Engineer: The target is a DUF2158 domain-containing protein from Bacteroidota, possibly just one domain of it: MAKYTIRDFAKGDQVYHLSNSKLKMVVVEVLTDENEISCRWVDNDGRTQSVRFITEELGKTDDLRPRLKTITKI

The starting binder is a nanobody of 121 residues: EVQLVESGGGTVQPGGSLRLSCEVSGTIFNIIAMGWDRQAPGKQRELVATISSEGKANYADSVKGRFAISRDKDKNTVYLEMNNLKPEDTAVYYCDVFWSSGGGGGPSFSWGQGTQVTVSS

Backbone model:
Amino acid sequence: MAKYTIRDFAKGDQVYHLSNSKLKMVVVEVLTDENEISCRWVDNDGRTQSVRFITEELGKTDDLRPRLKTITKI
Amino acid sequence: EVQLVESGGGTVQPGGSLRLSCEVSGTIFNIIAMGWDRQAPGKQRELVATISSEGKANYADSVKGRFAISRDKDKNTVYLEMNNLKPEDTAVYYCDVFWSSGGGGGPSFSWGQGTQVTVSS
Repeated sequence: MAKYTIRDFAKGDQVYHLSNSKLKMVVVEVLTDENEISCRWVDNDGRTQSVRFITEELGKTDDLRPRLKTITKI
Repeated sequence: EVQLVESGGGTVQPGGSLRLSCEVSGTIFNIIAMGWDRQAPGKQRELVATISSEGKANYADSVKGRFAISRDKDKNTVYLEMNNLKPEDTAVYYCDVFWSSGGGGGPSFSWGQGTQVTVSS
């Protein structure tokens, strides 16, 4: 059961691969016909990596961060 | 907002040379890397060259020895010198930038509208 579908991703989204939540990537292309997301990051050697993933492999960075409370206490 | 403006595209004969420029402007906290993509009609977007904030350049195998990327850190400008151009280099060339954003998030990626390079035999 995938948490996301292809429609949940857009260019510019910050994502991570589920196998390594510390590696943050940016969506550069949504390949709807292949059901794949082209993602990029800069590795420790300063090289830009570009890899296509299926939606089941990805999470969104916002899901990893605690949400701020907007309701004040008493 | 980040804006990228590419220039220097055009039409050349095989074996010719072009120099692309890209000026990056807008609200940028910290540039991590800059680079160039290209996309030919009917093909997928291809990463051509990148340069890190420390000046380390990397190239696609198809352009090694013919293309040279450089940057001017003071102007946030990146250049692509393209030599010995071939018909297969015909594409729209896009400038891109990886940069850090405020708020503690991960990296951001921005790209321009592209400049056409045509190598006609």

Numbering is sequential along each chain, not by an antibody scheme. What is the site like?

Analyst: It is mostly strand, with some loop and helix. The target's M25, V26, V28 and V42 offer hydrophobic surface, among polar and charged residues such as Q14, K24, R40 and R65. Every structure and outcome here comes from comparing computed models of the interface, not from measurement.

Engineer: What happens with I to S at position 32 and A to Y at position 33, in the binder's CDR1?

Analyst: That variant is less likely to bind, by the model. Neither it nor the starting design settles into a reliable pose, so contacts cannot explain the drop or divide it between the edits.

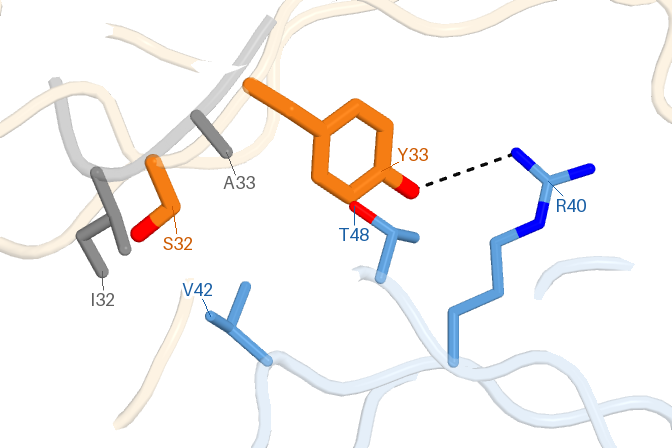
I to S at position 32 and A to Y at position 33 beside the target's R40, V42 and T48, with old side chains gray, new ones orange and target residues blue. Here and below, any dashes link polar atoms that lie close in one sampled model; only those that persist from model to model count as bonds in the text.

Engineer: And G to D at position 102, in CDR3?

Analyst: Predicted binding is about the same. The aspartate finds no consistent partner on the target, and the starting design remains the running best.

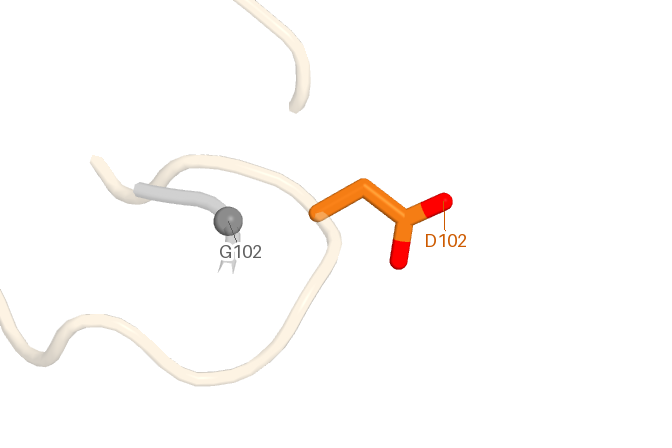
G to D at position 102, with no target residue close enough to draw.

Engineer: What about S to D at position 52, in CDR2?

Analyst: The calculation disfavors it. The edit puts a negative charge on a small polar side chain, but with the pose uncertain before and after, no particular contact can be blamed.

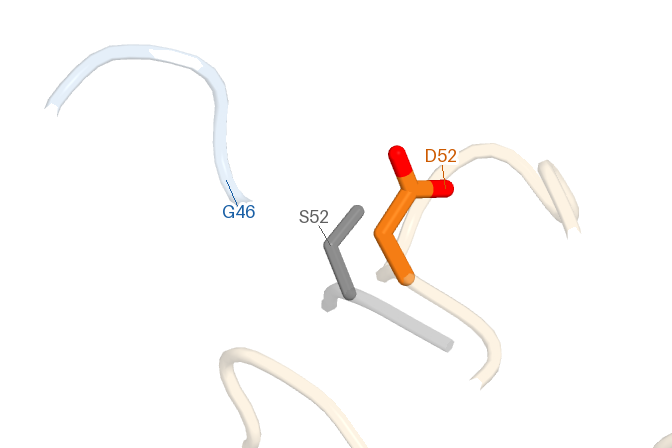
S to D at position 52, with the target's G46.

Engineer: How does I to M at position 32 do with N to Q at position 58, in CDR2?

Analyst: This variant is more likely to bind, by the model, and becomes the running best. A defined pose appears, with the binder's M32 against the target's V42 and its Q58 against the target's R47. Flexible methionine may mold to the valine, and glutamine reaches one carbon farther than asparagine. The edits arrive together, so neither can take the credit alone.

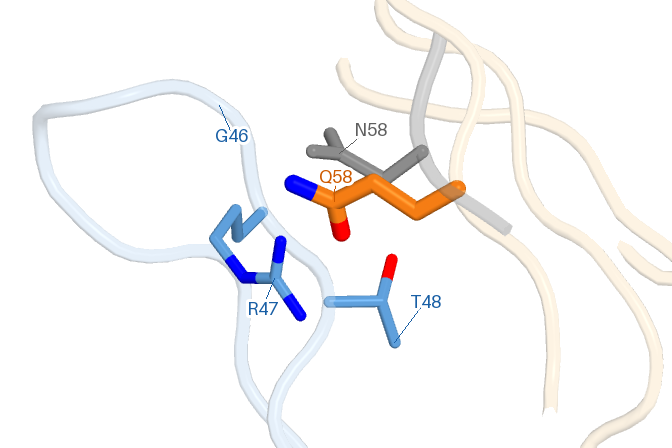
N to Q at position 58, with the target's G46, R47 and T48.

Engineer: On that design, what about S to P at position 52 with S to G at position 108, in CDR3?

Analyst: The modelled interaction hardly changes, so neither edit is kept. Proline rests on the target's G46 as serine does, suggesting that the hydroxyl is dispensable. The binder's S108 only grazes the target's Q14 and V26, and glycine still brushes V26, so there seems little to lose in this pose.

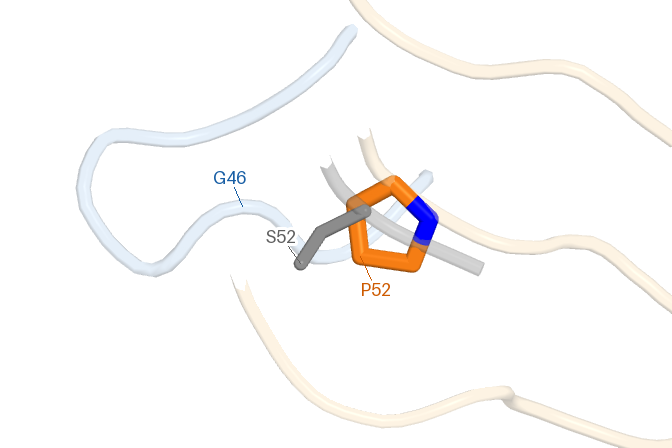
S to P at position 52, with the target's G46.

Engineer: Does G to D at position 102 behave differently on this running best?

Analyst: No, predicted binding again stays level. Neither glycine nor aspartate holds a contact with the target. The binder's framework residue W111 picks up packing on the target's G12, with no evident benefit, and the edit is dropped.

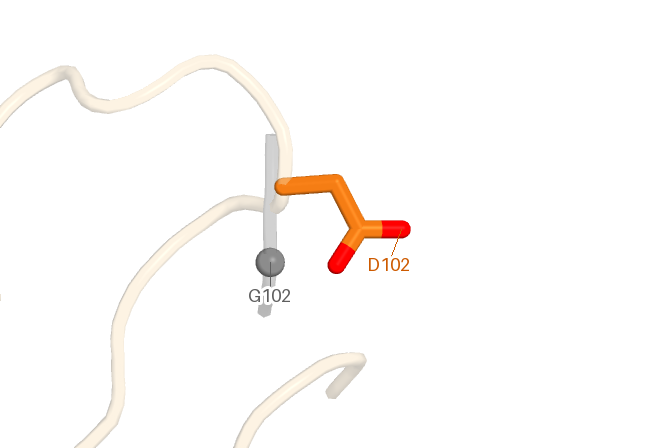
G to D at position 102, with no target residue within drawing range.

Engineer: What does P to R at position 107, in CDR3, do?

Analyst: The variant is predicted to bind far more weakly. The binder's P107 lies against the target's K24 and V26, while its backbone hydrogen-bonds to the target's Q14. With arginine, no reliable pose remains. Proline's compact ring restrains the backbone and probably shapes the loop for this surface. A long, positive side chain may also sit poorly beside that lysine.

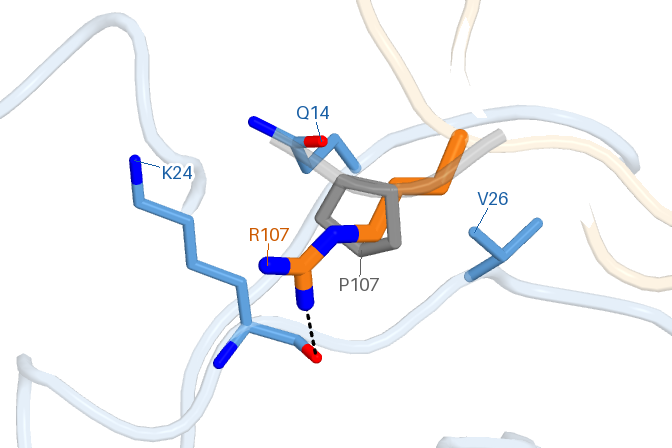
P to R at position 107, with the target's Q14, K24 and V26.

Engineer: And F to W at position 98, also in CDR3?

Analyst: Predicted binding is weaker. The binder's F98 nestles against the target's V26, R40, W41 and V42, whereas tryptophan leaves the model unsure where the binder sits. The larger double ring plausibly overfills the space.

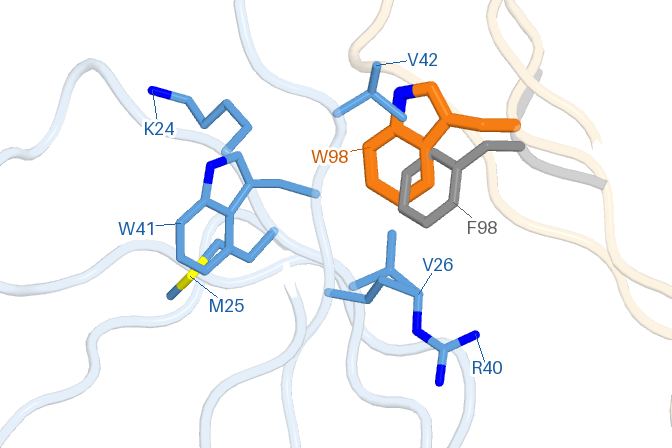
F to W at position 98, with the target's K24, M25, V26, R40, W41 and V42.

Engineer: How about S to Y at position 52 together with F to N at position 98?

Analyst: The calculation strongly disfavors the pair. The pose becomes unreliable, taking with it the binder's S52 contact on the target's G46 and all the packing of its F98. Tyrosine may be too bulky for the first spot, or asparagine too polar for the second, but this variant cannot separate them.

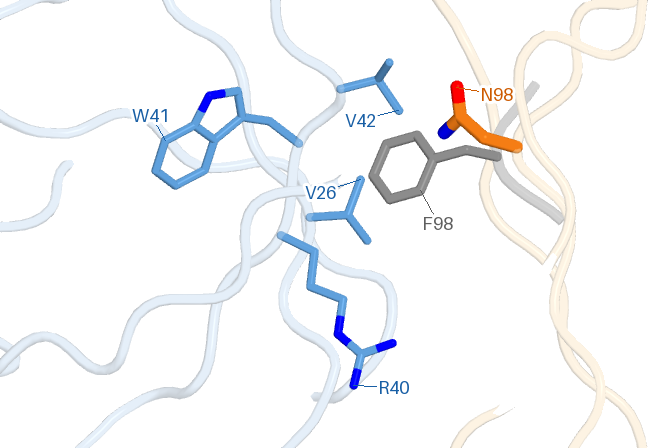
F to N at position 98, with the variant laid onto the earlier design's pose beside the target's V26, R40, W41 and V42.

Engineer: What about F to I at position 98?

Analyst: The modelled interaction gets much stronger, making this the running best. Isoleucine keeps contact with the target's R40 and V42 but gives up V26 and W41. Elsewhere, the binder's G104 backbone gains a hydrogen bond to the target's K24, and its F109 meets the target's K11. My inference is that a smaller side chain that is still hydrophobic lets CDR3 settle better, which also fits the tryptophan and asparagine variants.

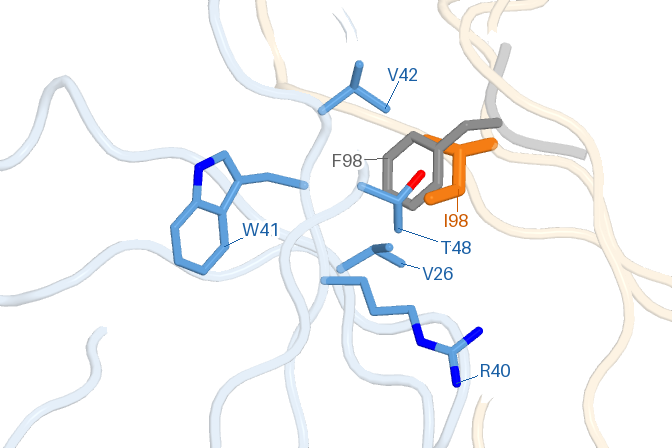
F to I at position 98, with the target's V26, R40, W41, V42 and T48.

Engineer: Building on that, what does G to Y at position 104, in CDR3, do?

Analyst: It is predicted to bind more tightly and takes over as the running best. The backbone hydrogen bond to the target's K24 survives, and the new ring lies against the target's R65 and P66. Aromatic rings pair well with arginine and proline, so tyrosine probably uses surface that glycine cannot reach. The binder's G105 also gains a backbone hydrogen bond to the target's T61.

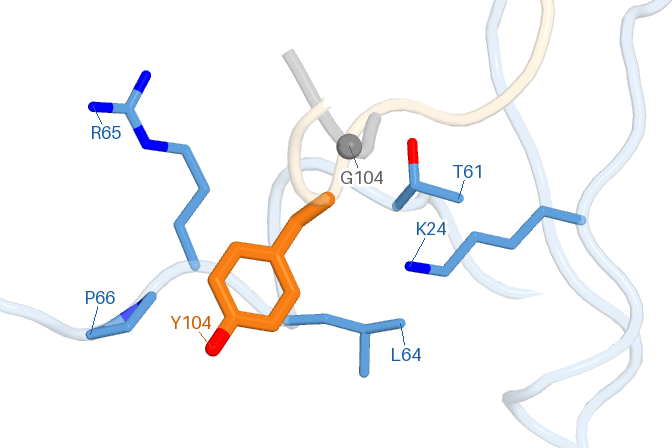
G to Y at position 104, with the target's K24, T61, L64, R65 and P66.

Engineer: And P to Y at position 107?

Analyst: Predicted binding is far weaker. Tyrosine keeps the backbone hydrogen bond to the target's Q14, but lies on the target's V26 instead of K24 and M25, where proline sits in the running best. Hydrogen bonds also disappear from the binder's Y104, G105 and S108 to the target's K24, T61 and Q14, respectively. Taken with the arginine result, this suggests that proline holds the whole stretch in position.

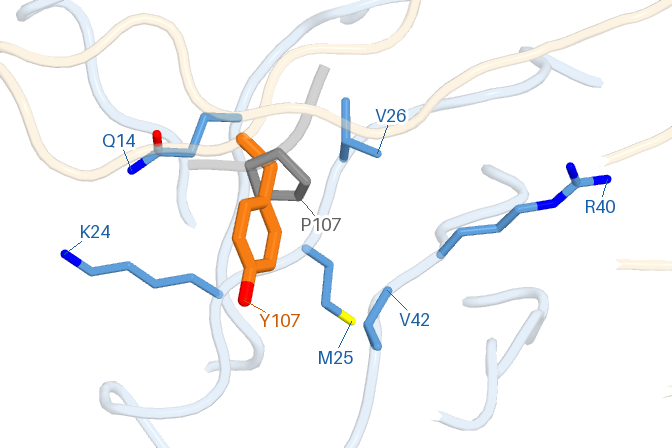
P to Y at position 107, with the target's Q14, K24, M25, V26, R40 and V42.

Engineer: What comes of K to Y at position 56, in CDR2?

Analyst: The calculation has no real preference, so lysine stays. It hydrogen-bonds to the backbone of the target's D45, a residue that tyrosine only skims. Losing that bond has no clear cost, perhaps because water competes for it.

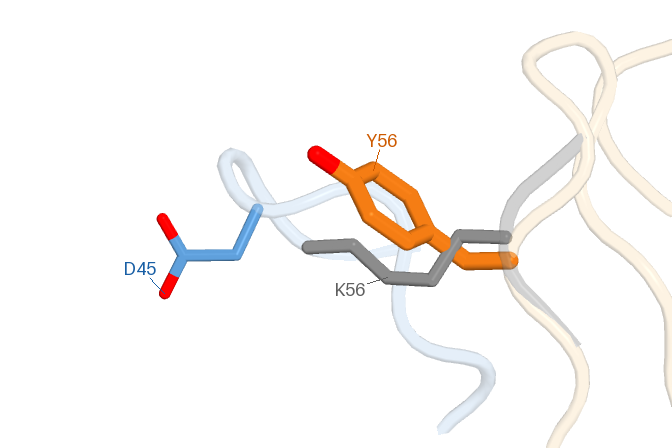
K to Y at position 56, with the target's D45.

Engineer: How does G to A at position 105, in CDR3, fare?

Analyst: It is about as likely to bind, by the model, and is not carried forward. Both residues hydrogen-bond to the target's T61 through their backbone, so the added methyl group seems tolerated without contributing.

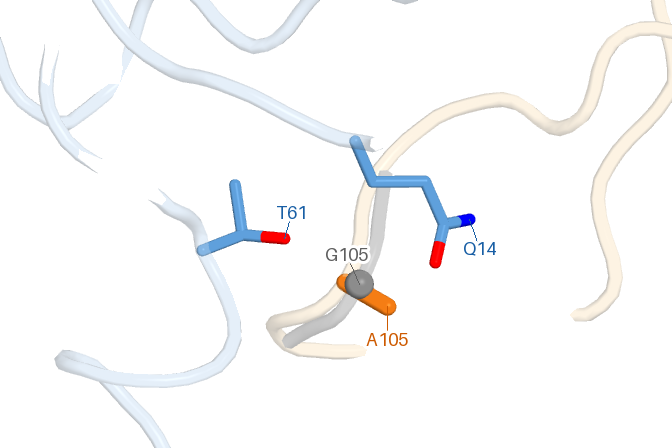
G to A at position 105, with the target's Q14 and T61.

Engineer: And S to N at position 108?

Analyst: The modelled interaction is essentially unchanged, and serine stays. Both small polar residues hydrogen-bond to the target's Q14, so they appear to do the same job. The binder's Y104 adds a contact with the target's T61, to no clear effect.

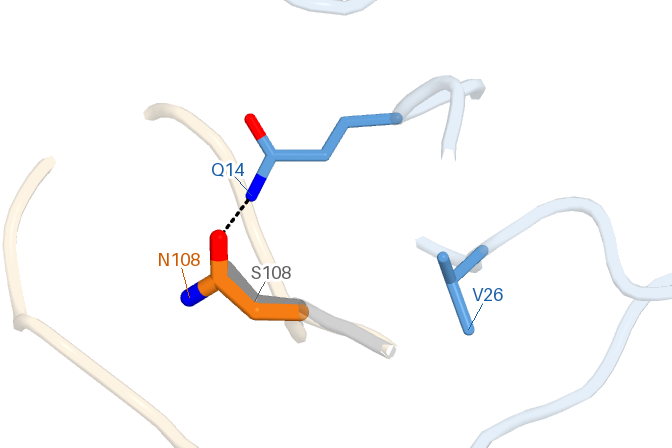
S to N at position 108, with the target's Q14 and V26.

Engineer: What if G to D at position 102 is combined with G to A at position 105?

Analyst: That variant is predicted to bind more weakly, and the running best stands. The binder's D102 forms a salt bridge with the target's R65, its A105 keeps the bond to the target's T61, and its G103 gains a backbone hydrogen bond to the target's K24. These contacts do not explain the decline. Each edit is neutral alone, though the aspartate only on earlier designs. Removing two glycines at once may strain the loop, but that is conjecture.

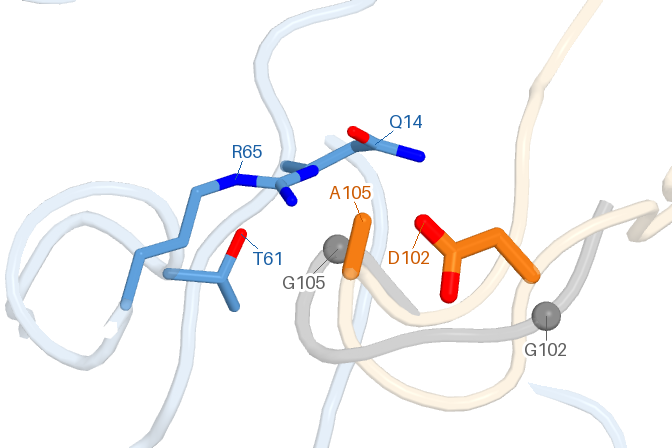
G to D at position 102 and G to A at position 105, with the target's Q14, T61 and R65.

Engineer: Which design is best overall?

Analyst: The one carrying M32, Q58, I98 and Y104, which has a confident modelled interface and is far more likely to bind than the start, by the model: EVQLVESGGGTVQPGGSLRLSCEVSGTIFNIMAMGWDRQAPGKQRELVATISSEGKAQYADSVKGRFAISRDKDKNTVYLEMNNLKPEDTAVYYCDVIWSSGGYGGPSFSWGQGTQVTVSS

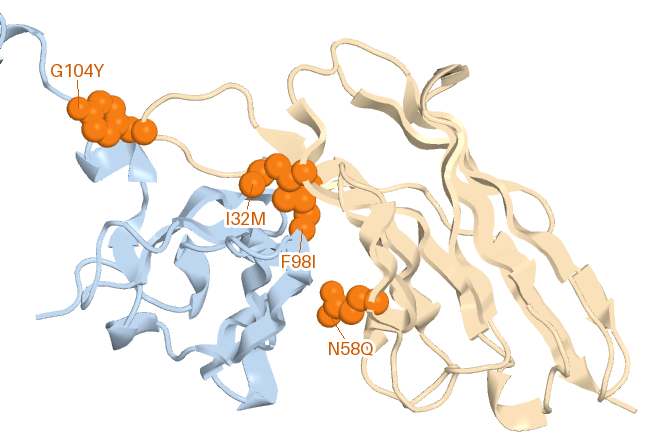
The whole final complex, with the target pale blue, the binder pale orange and side chains that differ from the start as orange spheres.

Engineer: So what does this target want from a binder?

Analyst: The predictions favor a compact hydrophobic side chain at binder position 98 against the target's V42, an aromatic at 104 against its R65 and P66, and proline at 107 against its K24 and M25. Binder residues 104 to 108 supply hydrogen bonds, mostly through backbone, to the target's K24, T61 and Q14, with serine or asparagine serving at 108. The binder's M32 and Q58 are favored as a pair, the first lying on the target's V42 and the second now bonding to the backbone of its T48.

Other modelled contacts are untested by edits. The binder's D37 and D96 form salt bridges with the target's R40, its F109 covers the target's K11, V26 and V28, and its W111 meets the target's K11 and G12.

The predictions argue against replacing the binder's P107 with a large residue, enlarging position 98, or changing the glycines at 102 and 105 together. More tentatively, they discourage polarity at 98 and charge or bulk at 52. An extra salt bridge or hydrogen bond does not by itself mean stronger predicted binding.